Mutants of a nanobody against a bacterial KH domain-containing protein

Target, a bacterial KH domain-containing protein: MDVEKLIRDIVNPLVDNKDAIMIRQMPSGEENEVIMLVIGESNDIARLIGRGGSVADSIRKVVSVAGKLNDKRIRIKFESFESANLE

Starting nanobody, numbered sequentially along the chain: DVQLVESGGGLVQPGGSLRLSCAASGDILGVWIVGWYRQAPGKQRELVATIFDDDFTNYADSVKGRFTISRDNAKNTVYLQMNSLRPEDTAVYYCNALKRLDGGRNPQYWGQGTLVTVSS

A model of the two together, with the target as the first chain:
């Protein structure tokens, strides 16, 4: 199972700069748990989180189904960086 | 702040190789990710390769197997080895450093770019 590709396919339609999205799998220190770190521009990450975290919750629910099929608990963390524009 | 200086760009024939360098100076404590981006005329800047502070690397699909990012911590320099170059690799290549700071702000810093032209 390619969790990175799944997350990328979900988030790409929701962001303005999909080519600046970085996704990395990190160990969490817990067996059978992985952290998927999603890093992007501030406006894009804000959109991926959504009001009250509603978009992020939906993304997490979809991804958790895939994780259960492989006996893994998948946690998604979002991080942002400042815009790349030179202003 | 962090200052980044790219070098190594130039004109090369298809199939050739170049090695880009990104030398970092200034307040480099806390630099988390160093990346190479490129921007061809009329296109958005796109991520090419990244290297994390623990040497984890990632590559765009279009360059996998042809480009290699690496780091020399003694020189505070990140390299992009570009092999099997194609005309579509023609772009200005920018180095980017992302710092990880307390409080959730992750500022980024850009170099001025180095031009790579791949042409017959």
């Amino acid at each position: 199972m390619d969790v990175e590709k799944l997350i990328r396919d979900i988030v790409n339609p929701l962001v303005d700069n999909k080519d600046a999205i970085m996704i990395r799998q990190m160990p969490s220190g817990e067996e059978n748990e992985v952290i998927m770190l999603v890093i992007g521009e501030s406006n894009d990450i804000a959109r991926l989180i959504g009001r009250g975290g509603s978009v992020a919750d939906s993304i997490r629910k979809v991804v958790s189904v895939a994780g259960k099929l492989n006996d893994k608990r998948i946690r998604i963390k979002f991080e942002s960086f400042e815009s790349a524009n030179l202003e | 702040d962090v200052q980044l200086v790219e070098s190594g760009g130039g004109l090369v024939q298809p199939g050739g190789s170049l090695r880009l360098s990104c030398a970092a100076s200034g307040d480099i404590l806390g630099v988390w990710i160093v990346g190479w981006y490129r921007q061809a005329p009329g296109k958005q800047r796109e991520l090419v390769a990244t290297i994390f502070d623990d040497d984890f690397t990632n590559y765009a699909d279009s360059v996998k197997g042809r480009f290699t990012i690496s780091r020399d911590n003694a020189k505070n320099t990140v390299y992009l080895q570009m092999n099997s170059l194609r005309p579509e690799d023609t772009a200005v290549y920018y180095c980017n450093a992302l710092k990880r700071l307390d409080g959730g702000r992750n500022p980024q810093y850009w170099g001025q770019g180095t031009l790579v032209t791949v042409s017959s």

Every structure and every effect on binding described here is a computed prediction, not a measurement.

Problem: The parent sequence, meaning the best design so far, is the starting nanobody. How does the edit D54N in its CDR2 fare?

Solution: The mutant ranks worse. D54 forms a salt bridge with target R24, whereas the mutant cannot be placed reliably on the target. Asparagine is similar in size but neutral, so the negative charge probably matters.

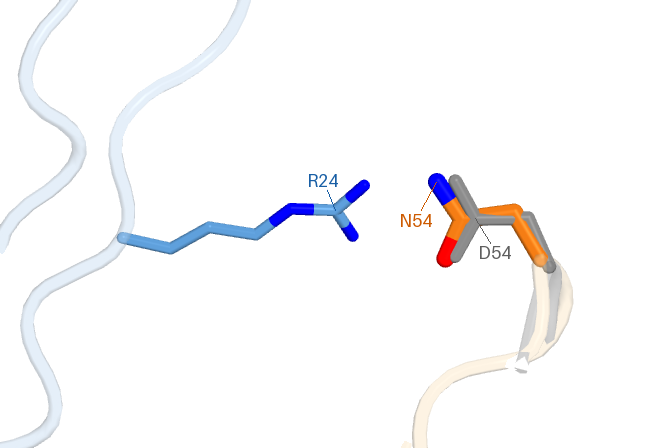
D54N is overlaid on the parent's pose near target R24, with the old side chain gray, the new one orange and the target's residues blue. In every panel, a dashed line is a polar contact in that particular model; some don't hold up in repeat predictions, and the text doesn't count them.

Problem: What does F52M do in the same loop?

Solution: It is computed to be unfavorable. F52 rests against target R24 and I39, but with methionine no dependable pose emerges. A flexible chain may be a poor substitute for a flat ring on this part of the target's sheet.

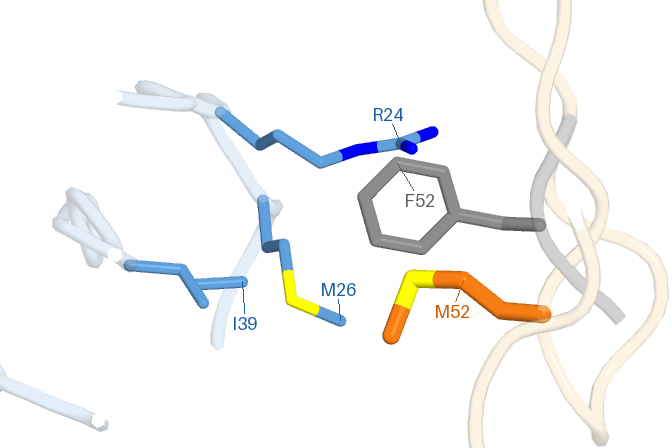
F52M is shown with target R24, M26 and I39.

Problem: How does F52W compare with the parent sequence?

Solution: It ranks better and is carried forward. Tryptophan keeps the contact with target R24 and meets target L37 in place of I39. Its broader aromatic face plausibly suits both the arginine and the neighboring hydrophobic surface.

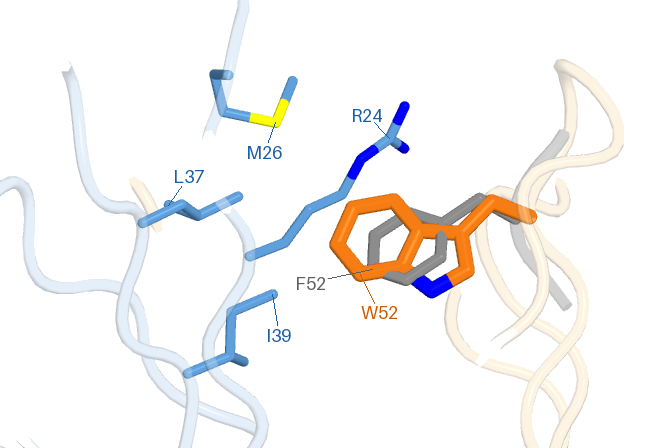
F52W is shown with target R24, M26, L37 and I39.

Problem: What follows from F56L, also in CDR2?

Solution: The edit is predicted to be damaging. Leucine lies against target R24 just as phenylalanine does, so the contacts alone do not explain the loss.

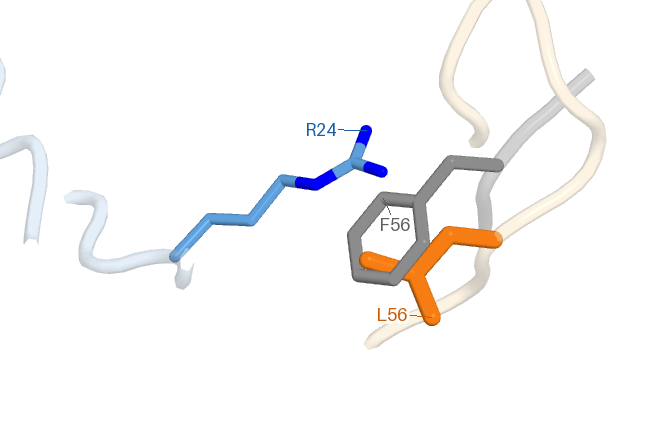
F56L is shown with target R24.

Problem: In the nanobody's CDR3, what is the effect of P107L?

Solution: It is predicted to be advantageous, and the mutant becomes the parent sequence. Proline only grazes target E82 and A84, while leucine settles against both. Binder L98 also gains contact with target M22. In the framework, L47 loses a backbone hydrogen bond to target D19, and E46 leaves that same like-charged residue. Fuller packing and less repulsion could both contribute.

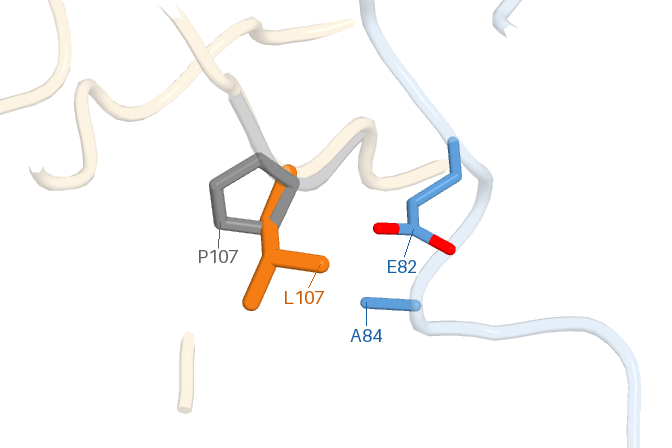
P107L is shown with target E82 and A84.

Problem: How does the neighboring edit Q108Y rank?

Solution: It ranks worse. Like glutamine, tyrosine touches target F81 and makes backbone hydrogen bonds with target E82 and A84. It also reaches target M22, but binder L98 loses that contact, and binder G104 loses its backbone bond with target S80. The ring may disturb its neighbors.

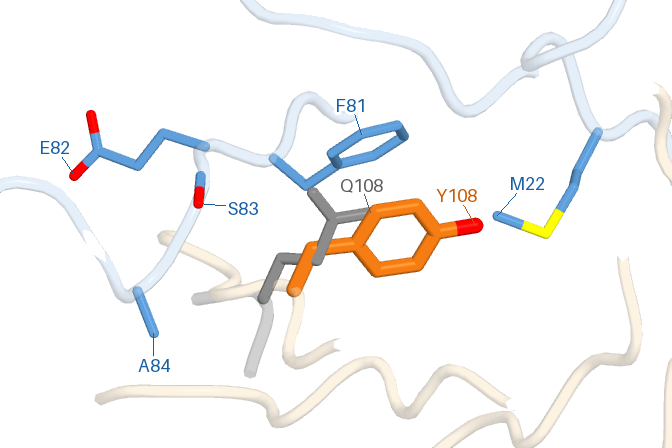
Q108Y is shown with target M22, F81, E82, S83 and A84.

Problem: What happens with L107R?

Solution: The change is computed to be unfavorable. Arginine keeps leucine's contact with target A84 but gives up target E82, forming no salt bridge despite the opposite charges. The bond between binder G104 and target S80 also disappears. Nonpolar packing seems more useful here than charge.

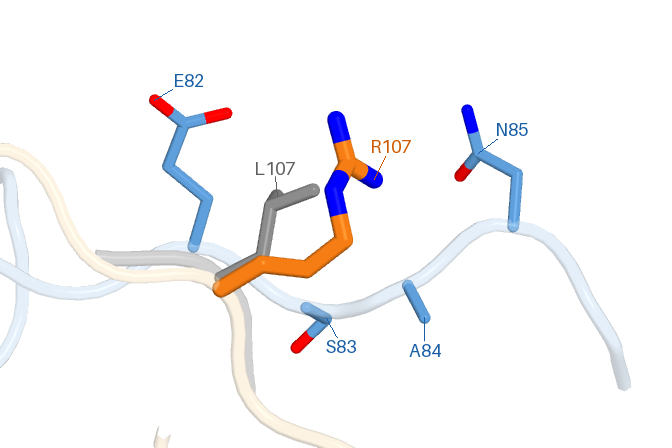
L107R is shown with target E82, S83, A84 and N85.

Problem: How does R100P, earlier in CDR3, fare?

Solution: This mutant ranks far worse. R100 makes a salt bridge with target E79, and with proline the complex has no trustworthy pose. Proline removes the charge and also constrains the backbone, and either could be responsible.

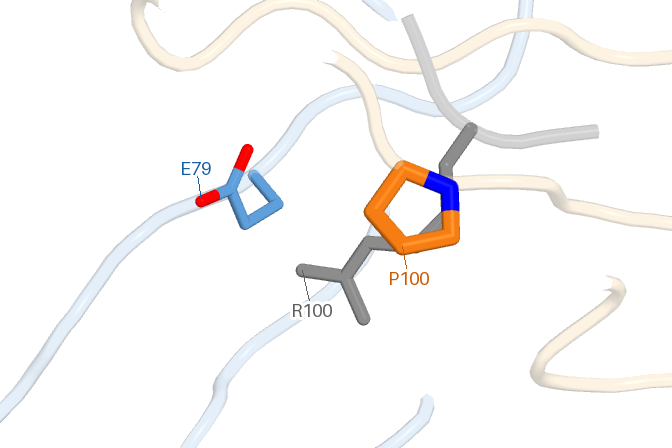
R100P is shown with target E79.

Problem: What does Y109D do at the end of CDR3?

Solution: It is predicted to be tolerated, with about the same rank, and the parent sequence stays. Tyrosine leans on target A84, which aspartate scarcely reaches, and binder N106 loses contact with target F81. New hydrogen bonds, from binder Q44 to target D16 and from binder R45 to target N17, may compensate.

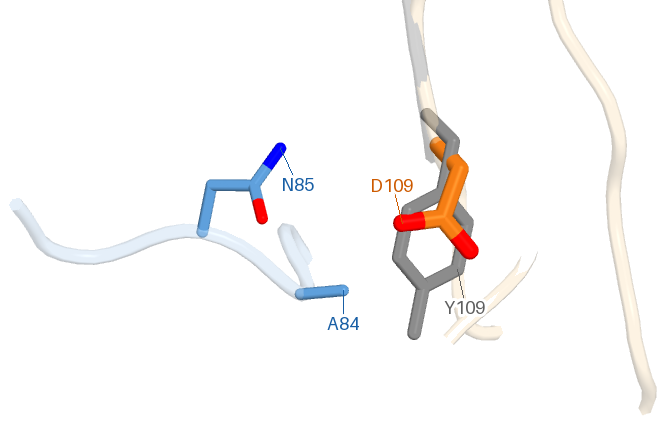
Y109D is shown with target A84 and N85.

Problem: Back in CDR2, what is the result of F56G?

Solution: The rank is essentially unchanged, and the edit is not kept. Most of the contact with target R24 goes with the ring, while binder L47 regains its backbone bond with target D19. The ring is evidently dispensable, although it remains unclear why glycine is tolerated and leucine is not.

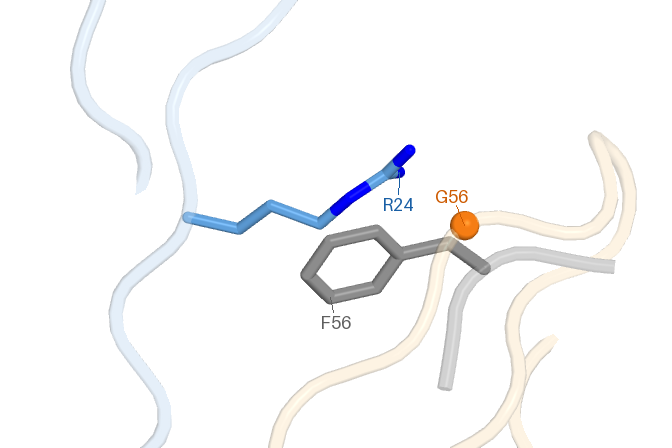
F56G is shown with target R24.

Problem: And F56Y at the same position?

Solution: This edit is computed to be favorable and joins the parent sequence. Tyrosine lies against target R24 as phenylalanine does. Its more polar ring may suit the charged arginine, but no new contact accounts for the gain.

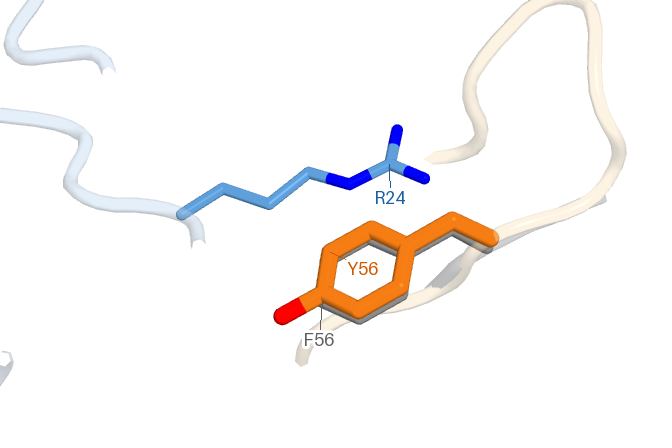
F56Y is shown with target R24.

Problem: How does Y56R compare with this parent sequence?

Solution: It ranks far worse. The pose shifts, and arginine leaves target R24 for a salt bridge with target E4 and a hydrogen bond to the backbone of target I23. Other new contacts appear, but binder D54 loses its salt bridge with target R24, W52 loses target L37, and G104 loses target S80. A positive charge beside target R24 probably disrupts the original arrangement.

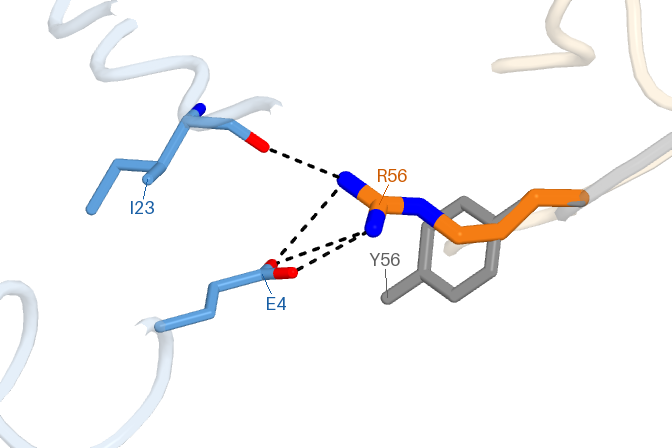
Y56R is shown with target E4 and I23, with the old binder overlaid on the new pose.

Problem: Returning to CDR3, what does Q108V do?

Solution: The prediction is that it is damaging. Valine preserves the backbone bonds with target E82 and A84 and the contact with target F81, and adds packing against target E82 and S83. More contact does not mean a better rank here, and the cause of the loss is not apparent.

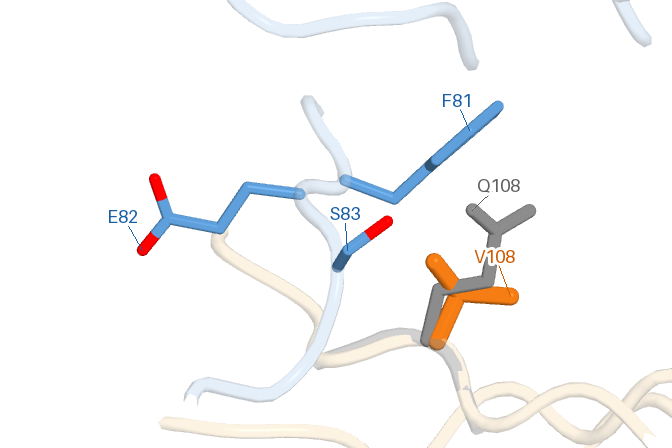
Q108V is shown with target F81, E82 and S83.

Problem: What is the effect of L98V near the start of CDR3?

Solution: It is computed to be about neutral and is not adopted. Valine still touches target F81, and binder T50 gains contact with target M22. A smaller hydrophobic side chain appears sufficient.

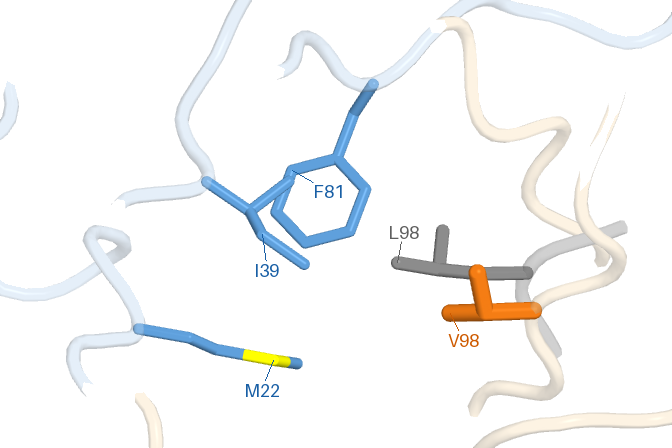
L98V is shown with target M22, I39 and F81.

Problem: How does Q108L fare?

Solution: The mutant ranks worse. Leucine retains glutamine's contacts, while binder L107 gains packing against target E82 and W110 gains a hydrogen bond to target S83. These contacts do not explain the drop. Since tyrosine, valine and leucine all rank below glutamine, its slender, polar side chain may fit this site best.

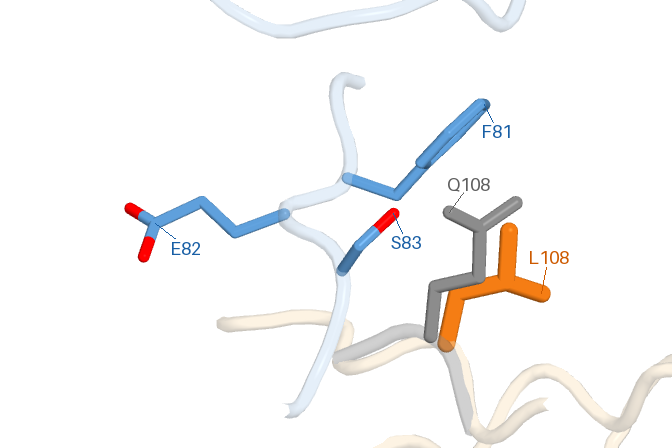
Q108L is shown with target F81, E82 and S83.

Problem: What comes of N106Q, which lengthens a CDR3 side chain by one carbon?

Solution: It is computed to be unfavorable. Glutamine keeps the hydrogen bond to target E79, the backbone pairing with target S80 and E82, and the contact with target F81. However, asparagine's side-chain bond to the backbone of target S80 gives way to simple packing. Binder Q108 gains a bond to target S83, but the shorter amide's geometry seems to matter more.

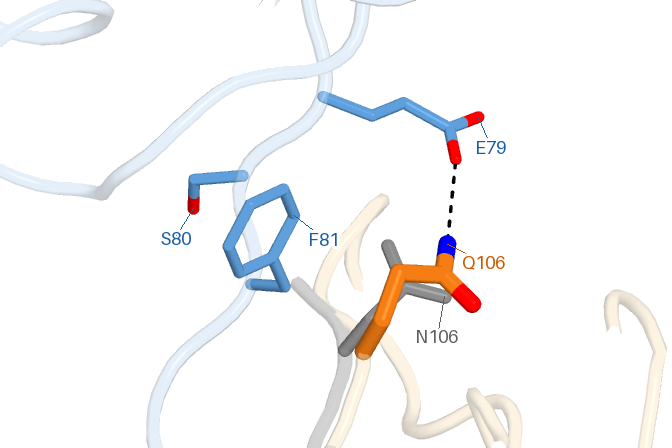
N106Q is shown with target E79, S80 and F81.

Problem: What does the adjacent edit R105G do?

Solution: It ranks worse. Arginine and glycine both only brush target S80, but binder G104 loses its backbone bond with that residue. A further glycine may leave the loop too flexible to hold against the target's strand.

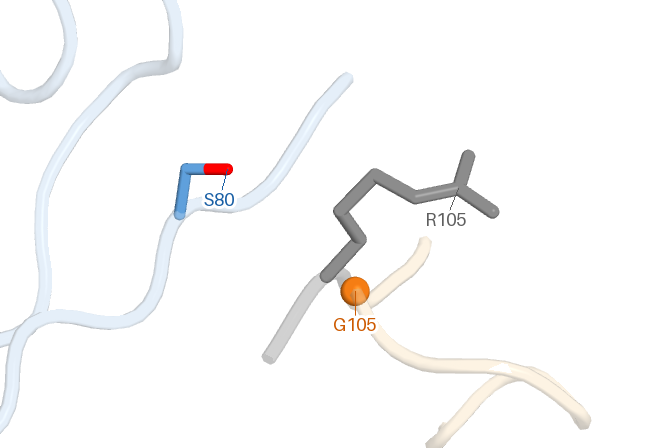
R105G is shown with target S80.

The best design overall carries F52W + P107L + F56Y. It ranks far better than the starting nanobody, and its interface is predicted with moderate confidence.

Final nanobody: DVQLVESGGGLVQPGGSLRLSCAASGDILGVWIVGWYRQAPGKQRELVATIWDDDYTNYADSVKGRFTISRDNAKNTVYLQMNSLRPEDTAVYYCNALKRLDGGRNLQYWGQGTLVTVSS

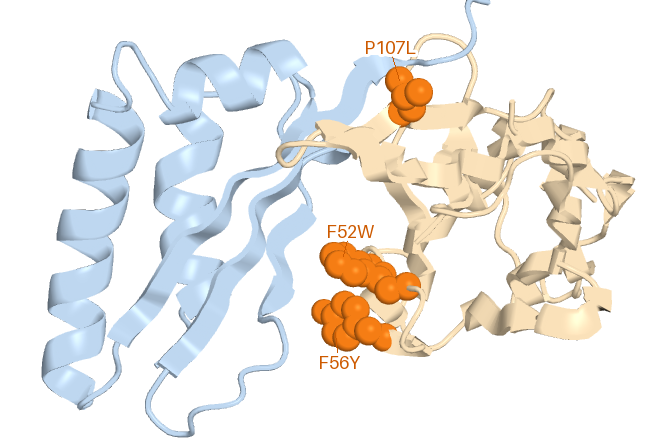
The whole final complex is shown with the target pale blue, the binder pale orange and the side chains that differ from the start as orange spheres.

The predictions favor a binder that covers two neighboring areas of this target. Around target R24, they favor a broad aromatic at binder position 52 that also reaches target M26 and L37, a negative charge at 54, and tyrosine at 56. Binder W32, I33 and L47, which are not varied here, cover hydrophobic target L37, I39 and M22.

Along target residues E79 to A84, they favor a CDR3 that pairs backbone to backbone through binder G104, N106 and Q108. The preferred side chains are a short amide at 106, leucine at 107 against target A84, glutamine at 108, and leucine or valine at 98 against target F81. Position 109 tolerates aspartate in place of tyrosine.

The changes to avoid are neutralizing binder D54, placing methionine at 52, leucine or arginine at 56, or arginine at 107, lengthening N106, and making 108 more hydrophobic. Proline at 100 and glycine at 105 are also disfavored, and both arginines are best kept.